# Designing a minibinder against alpha-ribazole-5'-phosphate phosphatase

The target was alpha-ribazole-5'-phosphate phosphatase from Lactococcus, or possibly one domain of it.

Target sequence: MKLYLVRHGETQNNQQNLLTGWLNSPLTGTGIQQSEILADKLSSVKFDLILSSDLQGAKETAMIISNKIGALLLFEPLLRERGLGKLENQTKENRDWAQLNIENEENLTLGIESLASIHERAKIFLEKLPQLFPSAQNILIVSHNGMINQFQKIWEPTHEFTPFEFLTILEKNL

Starting binder: SRARRRNMKRLLAELLKNGPADPEELAETALEILEHFYFVGDEDEPPLTKEEAVEIAEEVIAEQ

Here is the predicted structure of the unmutated complex.
């Protein structure tokens, strides 16, 4: 089983430098174009299915790709970005991400999903894939910056958080 | 709906590639998947019943 992981196209919250978490934010015109470019790059692969986050930016990205390449599309809430609770829709400017990544009661009180929680969601998703789709050879995964970093950390435990850029395709054999 | 039925047929056909040709077993596997995953436009539709899923699975198997 080979996974192809992409981030959703640019959303309005990305363009405005706002924290998104679990908020729905539509693709920008640039985000639509990025999704079409990804579909072109991926068109040489015969996908058995596309699995996408159900948040609006990922949903719209996956629908554009699916309409072009014709693969079965399913939505999976486990693929959602890290929940940011009360910080959602606030500016990214002047944020101390080192403090926001600390697992403490203060961040949990703000409704920020712990790093352990998003990491566990990533593990559960990867464990159930071969159980539910044992015959699937090529799977496209449409997700988010934070979640893709958790997959990278599962596969490479020394992985440090690195922004996952738009138009990047990560390939992984399971 | 017609779209949901088409998507369900596509899912069942994918599951049938390396799965058993037992319509009840295929339907149960598909319904388990749909407890966690869902189709485009399925947000406002009631869940498929087991009887509906078995009927569609029988149809997919017969088309092989």

Nothing was measured in the lab: the structures were predicted, and each effect was judged by the model's interface score.

## Step 1: Glu14Lys, Tyr38Pro, Val40Tyr

On binder helix 1, Glu14 lay near the like-charged target Asp48 and hydrogen-bonded to target Ser135. In the binder's loop, Tyr38 hydrogen-bonded to target Asp54 and paired backbones with target Phe75, while Val40 touched target Leu73 and Phe75.

With all three substitutions, the design was far inferior by the score, and the start remained the baseline. No reliable pose emerged. Proline lacks an amide hydrogen and may have disrupted the backbone pairing, but its effect was not isolated.

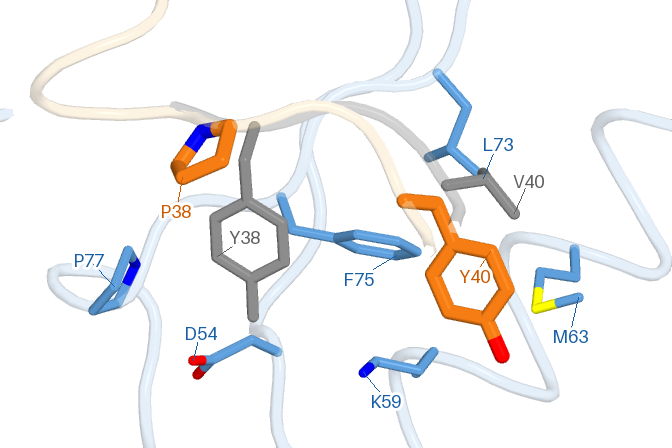
Tyr38Pro and Val40Tyr on the earlier pose, with old side chains gray, new ones orange, and target residues including Asp54, Leu73 and Phe75 blue. The close-ups each come from a single predicted structure, whose polar contacts are dashed; the discussion ignores those that don't recur across predictions.

## Step 2: Phe37Asn

The binder's loop residue Phe37 rested against target Leu51, Leu74, Glu76, Lys128 and Phe133. Replacing it with asparagine was predicted to be helpful, and this became the baseline.

Asn37 hydrogen-bonded to target Glu76 and the Phe75 backbone, while binder Leu11 and Leu15 gained contact with target Phe133. The polar bonds and added helix packing probably made up for the missing ring.

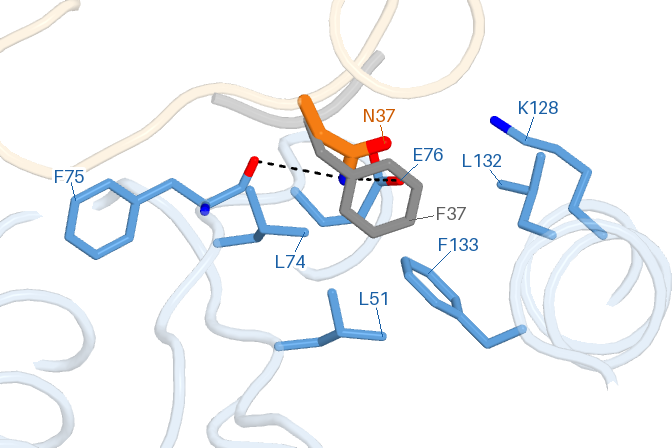
Phe37Asn beside target Leu74, Phe75, Glu76 and Phe133.

## Step 3: Arg10Val, Asn18Tyr, Tyr38Arg

On binder helix 1, Arg10 hydrogen-bonded to the backbone of target Gly70, and Asn18 to target Ser135. Binder Tyr38 still engaged target Asp54 and Phe75.

The predicted effect was strongly negative, so the baseline stood. The model could not place the binder with confidence, perhaps because three hydrogen-bonding residues changed at once.

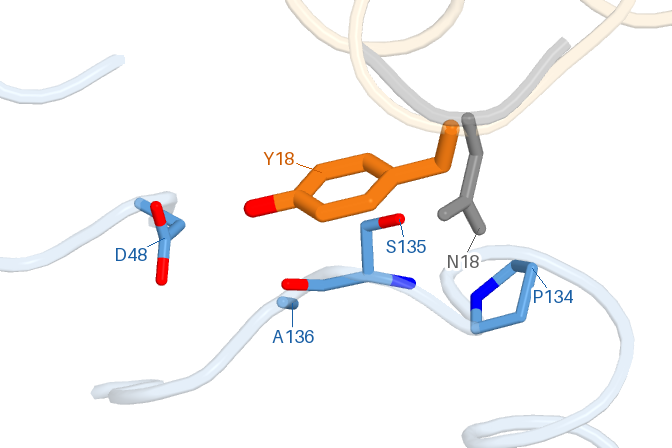
Asn18Tyr overlaid on the earlier pose, near target Asp48, Pro134 and Ser135.

## Step 4: Leu11Met

Leu11, on binder helix 1, bridged target Leu72 and Phe133. Methionine here was expected to reduce affinity and was not kept.

Met11 retained only the Leu72 contact, and binder Asn18 lost its hydrogen bond to target Ser135. Branched leucine may have filled this hydrophobic gap better than a flexible, linear chain.

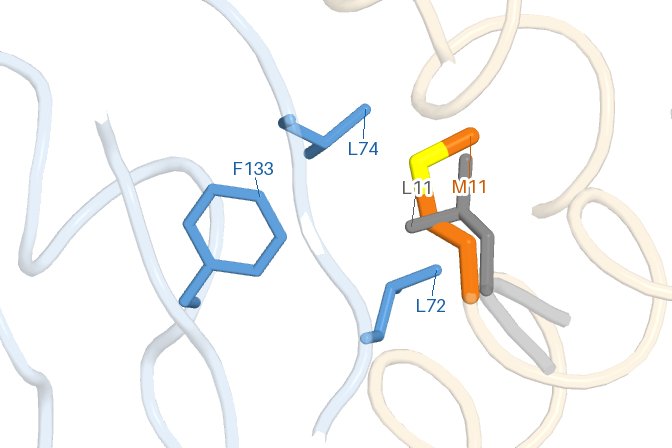
Leu11Met with target Leu72, Leu74 and Phe133.

## Step 5: Glu14Gln, Asn18Ile, Lys50Glu

Binder Glu14 sat near target Asp48, and binder Asn18 met target Pro134 and Ser135. Lys50, on binder helix 3, had no consistent partner. The modelled interface deteriorated with these substitutions, and they were dropped.

The binder shifted, putting Gln14 against target Leu72 and Ile18 among target Asp48, Leu49, Phe133, Ser135 and Ala136. However, binder Arg10 and Leu11 both left Leu72, and the bond to target Gly70 disappeared. Those losses may have outweighed the new packing and any relief of charge repulsion.

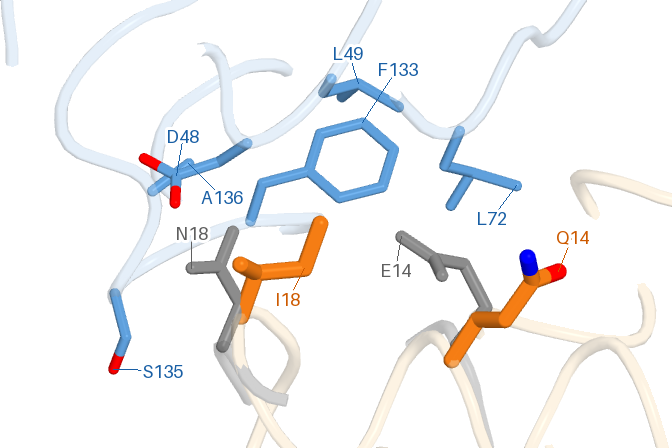
Asn18Ile and Glu14Gln near target Asp48, Leu72 and Phe133, with the old binder overlaid on the new pose.

## Step 6: Asn18Phe, Asn37Lys, Tyr38Glu

All three binder residues made hydrogen bonds: Asn18 with target Ser135, Asn37 with target Phe75 and Glu76, and Tyr38 with target Asp54 and Phe75.

The combination was predicted to be very harmful and was discarded. It gave no dependable pose. Repulsion between Glu38 and target Asp54 was one possible cause among several.

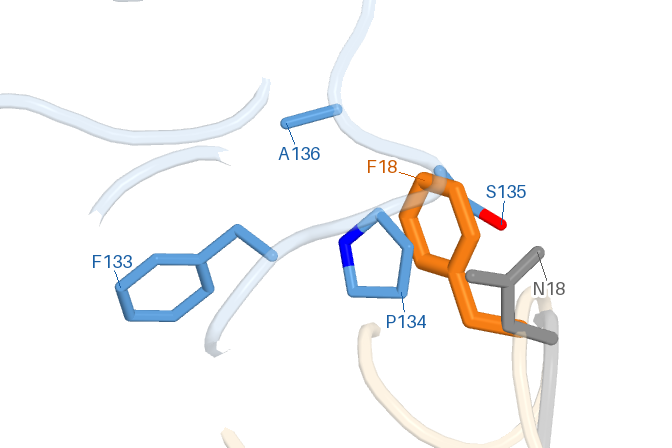
Asn18Phe placed on the earlier pose, beside target Phe133, Pro134 and Ser135.

## Step 7: Val40Glu

Val40, in the binder's loop, touched target Met63, Leu73 and Phe75. Glutamate was expected to enhance affinity and entered the baseline.

Glu40 kept only the Met63 contact, but binder Arg10 reached target Ala71 and binder Glu14 reached target Phe133. Local packing did not explain the gain. The negative charge may have suited the region around target Lys59, although no salt bridge from Glu40 appeared.

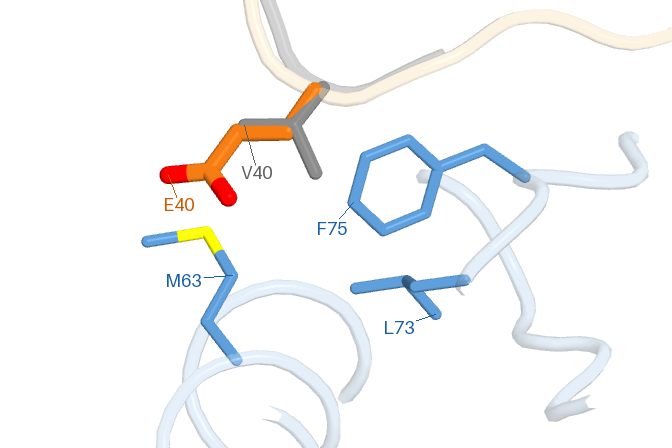
Val40Glu with target Met63, Leu73 and Phe75.

## Step 8: Asn7Gln

Asn7, on binder helix 1, only grazed target Leu72. Lengthening it to glutamine had a negative predicted effect, so asparagine stayed.

Gln7 formed a hydrogen bond to the backbone of target Leu73, while binder Arg10 lost contact with target Ala71. The extra bond may not have repaid the cost of ordering a longer side chain and disturbing a neighbour.

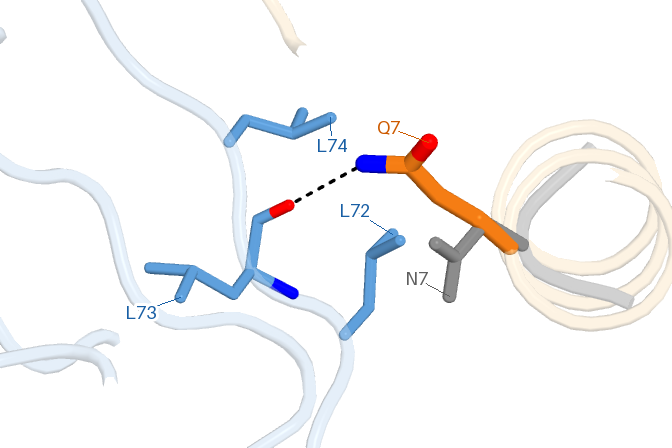
Asn7Gln alongside target Leu72, Leu73 and Leu74.

## Step 9: Asn7Val, Arg10Ala, Asn37Asp

Binder Asn7 brushed target Leu72, binder Arg10 engaged target Gly70, Ala71 and Leu72, and binder Asn37 bonded to target Phe75 and Glu76.

The variant scored as far inferior to the baseline and was set aside, with its binding mode unresolved. Aspartate would lose asparagine's side-chain donor and bring an acid near target Glu76, though trimming Arg10 could have mattered as much.

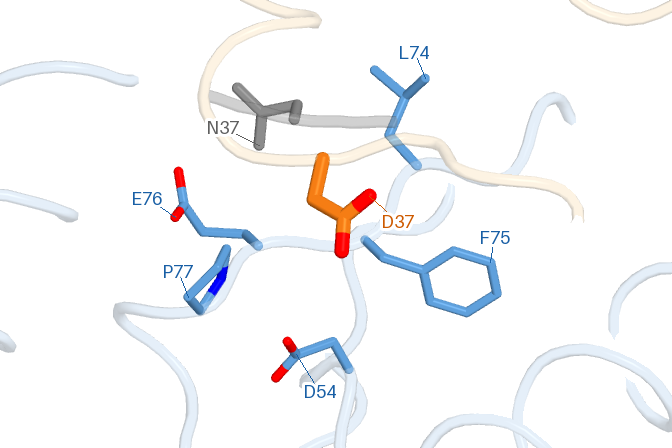
Asn37Asp near target Asp54, Phe75 and Glu76.

## Step 10: Arg10Glu, Tyr38Phe, Glu40Phe

Binder Arg10 and Tyr38 hydrogen-bonded to target Gly70 and Asp54 respectively, and binder Glu40 leaned on target Met63. Together, the substitutions were predicted to be harmful and were not carried forward.

Glu10 touched only target Leu72, and the loop rearranged. Phe38 entered the target pocket around Leu51, Leu74 and Phe133 that binder Phe37 had once occupied, while Phe40 met target Leu74. Binder Asn37 lost its bond to target Phe75, suggesting that the pocket was filled at the expense of loop alignment.

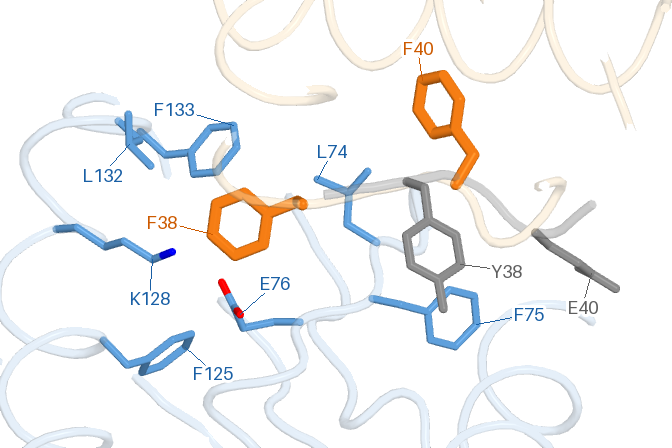
Tyr38Phe and Glu40Phe near target Leu74, Glu76 and Phe133, with the old binder superimposed on the new pose.

## Step 11: Arg10Tyr, Leu11Gly, Glu14Gly

These residues shared one face of binder helix 1, where Arg10 and Leu11 covered target Leu72, and Leu11 and Glu14 touched target Phe133.

The change was expected to reduce affinity sharply, and the baseline held. No trustworthy pose was found. Two glycines would remove packing surface and could also loosen the helix.

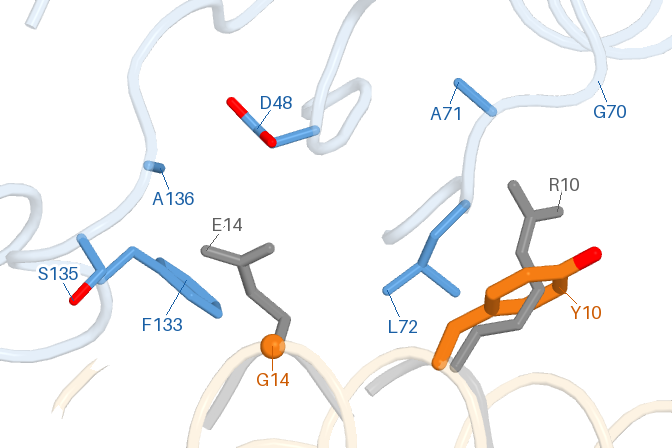
Arg10Tyr and Glu14Gly on the earlier pose, with target Asp48, Gly70, Leu72 and Phe133.

## Step 12: Glu40Gln

Binder Glu40 touched target Met63, and glutamine offered nearly the same shape without the charge. The modelled interface deteriorated greatly, so glutamate was retained.

Gln40 contacted target Met63 and Phe75, while binder Glu14 left target Phe133 and binder Lys17 lost a backbone hydrogen bond with target Ser135. With both valine and glutamine scoring below glutamate, charge seemed more important here than packing.

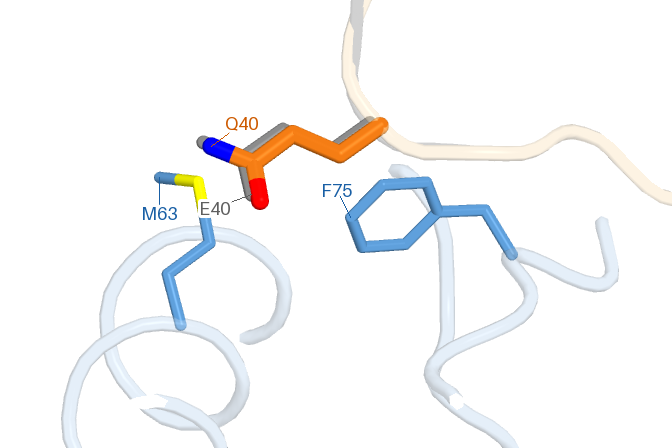
Glu40Gln beside target Met63 and Phe75.

## Step 13: Ile33Thr

Ile33, on binder helix 2, nestled against target Leu132 and Phe133. Threonine had a large negative predicted effect and was rejected.

This single substitution left the model unable to settle on a pose. A smaller, polar side chain probably covered the hydrophobic patch poorly, which pointed to Ile33 as an anchor.

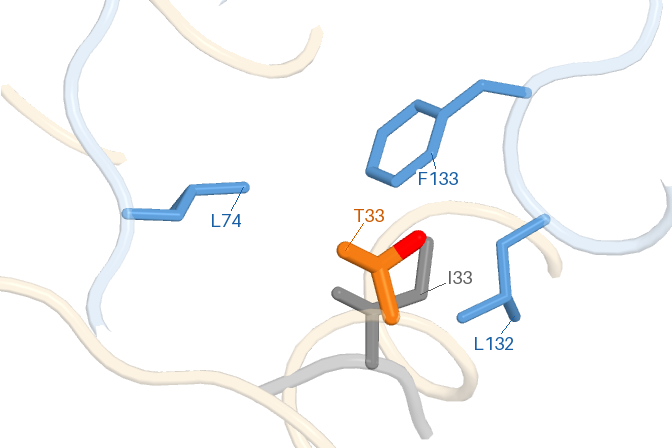
Ile33Thr with target Leu74, Leu132 and Phe133.

## Step 14: Thr29Trp, Asn37Phe, Tyr38His

Thr29, on binder helix 2, made no lasting contact. Binder Asn37 bonded to target Phe75 and Glu76, and binder Tyr38 to target Asp54 and Phe75. The triple variant was superior by the score and became the baseline.

Trp29 lay against target Leu132 and Pro134 and hydrogen-bonded to the Leu132 backbone. Phe37 refilled its original pocket, also reaching target Phe125 and Leu132. His38 gave up Asp54 but preserved the backbone pairing with Phe75. On helix 1, binder Arg10 lost its bond to target Gly70.

Phenylalanine had lost to asparagine in step 2, so its value may have depended on its neighbours, or the other substitutions may have supplied the gain. No variant separated them.

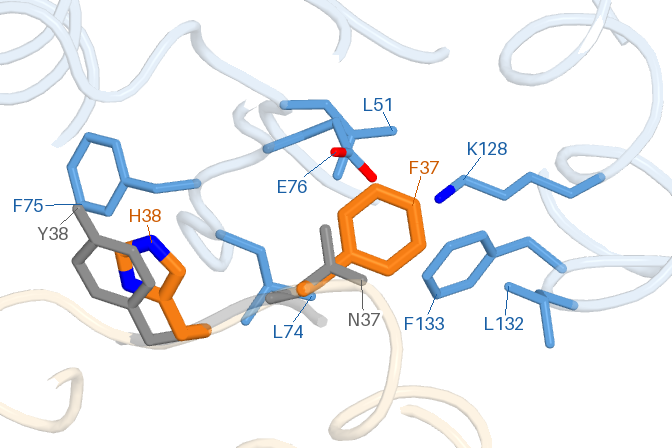
Asn37Phe and Tyr38His among target Leu51, Leu74, Phe75, Leu132 and Phe133.

## Step 15: Ile33Arg, His36Arg, Phe37Met

Binder Ile33 covered target Leu132 and Phe133. His36, also on helix 2, hydrogen-bonded to target Lys128, and binder Phe37 filled the adjoining pocket. This set was predicted to be highly harmful, leaving the baseline unchanged.

Arg33 touched only target Leu132, Arg36 moved to target Pro77, and Met37 reached just target Glu76 and Leu132. Binder Trp29 also lost its hydrogen bond. Thinner hydrophobic packing and two positive charges introduced near target Lys128 were plausible causes.

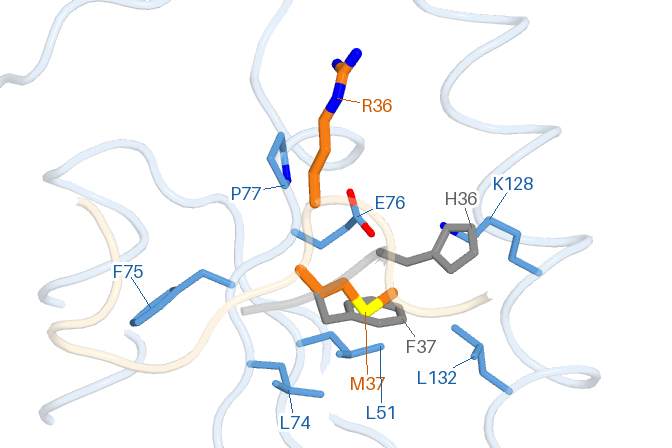
Phe37Met and His36Arg with target Glu76, Pro77, Lys128 and Leu132.

## Step 16: Trp29Gln, Glu35Lys, His38Thr

Binder Trp29 covered target Leu132 and Pro134, and binder His38 lay along target Phe75. Glu35, on binder helix 2, had no regular target contact. The predicted effect was negative, and the substitutions were not adopted.

Neither Gln29 nor Lys35 engaged the target steadily, and Thr38 kept the backbone bond to Phe75 without the packing. Losing both rings probably outweighed the contacts regained on helix 1, including a salt bridge between binder Lys17 and target Asp48.

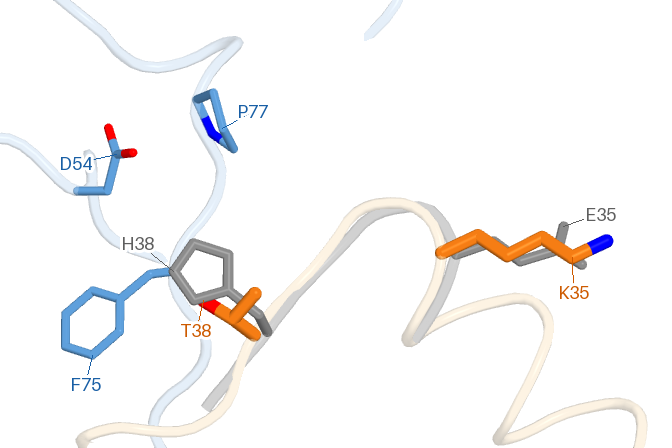
His38Thr and Glu35Lys with target Asp54, Phe75 and Pro77.

## The final design and what the predictions favored

The best design came from step 14 and was far superior to the start by the score, with a confidently predicted interface. It carried Thr29Trp, Tyr38His and Val40Glu, with position 37 back at phenylalanine.

Final binder: SRARRRNMKRLLAELLKNGPADPEELAEWALEILEHFHFEGDEDEPPLTKEEAVEIAEEVIAEQ

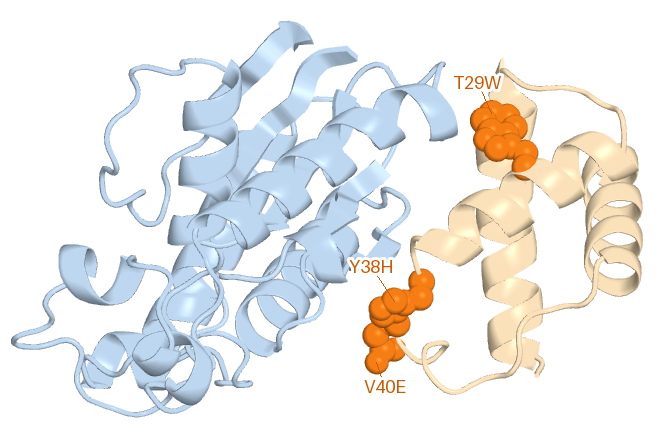
The final complex, with the target pale blue, the binder pale orange and side chains that differ from the start as orange spheres.

The predictions favored hydrophobic cover over target Leu132 and Phe133, most clearly from binder Ile33, joined in the best design by Trp29 and Phe37, with His36 bonding to target Lys128. Position 37 also accepted asparagine, which used hydrogen bonds instead.

In the binder's loop, they favored tyrosine or histidine at 38, paired with the backbone of target Phe75, and a negative charge at 40, which touched target Lys59 in the final model. Binder Phe39 on target Leu72 and Leu74, and the salt bridge from binder Glu43 to Lys59, were also part of the interface but were never varied. On helix 1, binder Arg10 and Glu14 met target Leu72, Asn18 met target Ser135, and Asn7 and Leu11 were preferred to their close analogues.

The clearest things to avoid were a small polar residue at binder position 33 and a neutral amide at 40. Charged residues at 37 or 38, proline at 38 and glycines in helix 1 also fared badly in the predictions, though only in combination with other substitutions.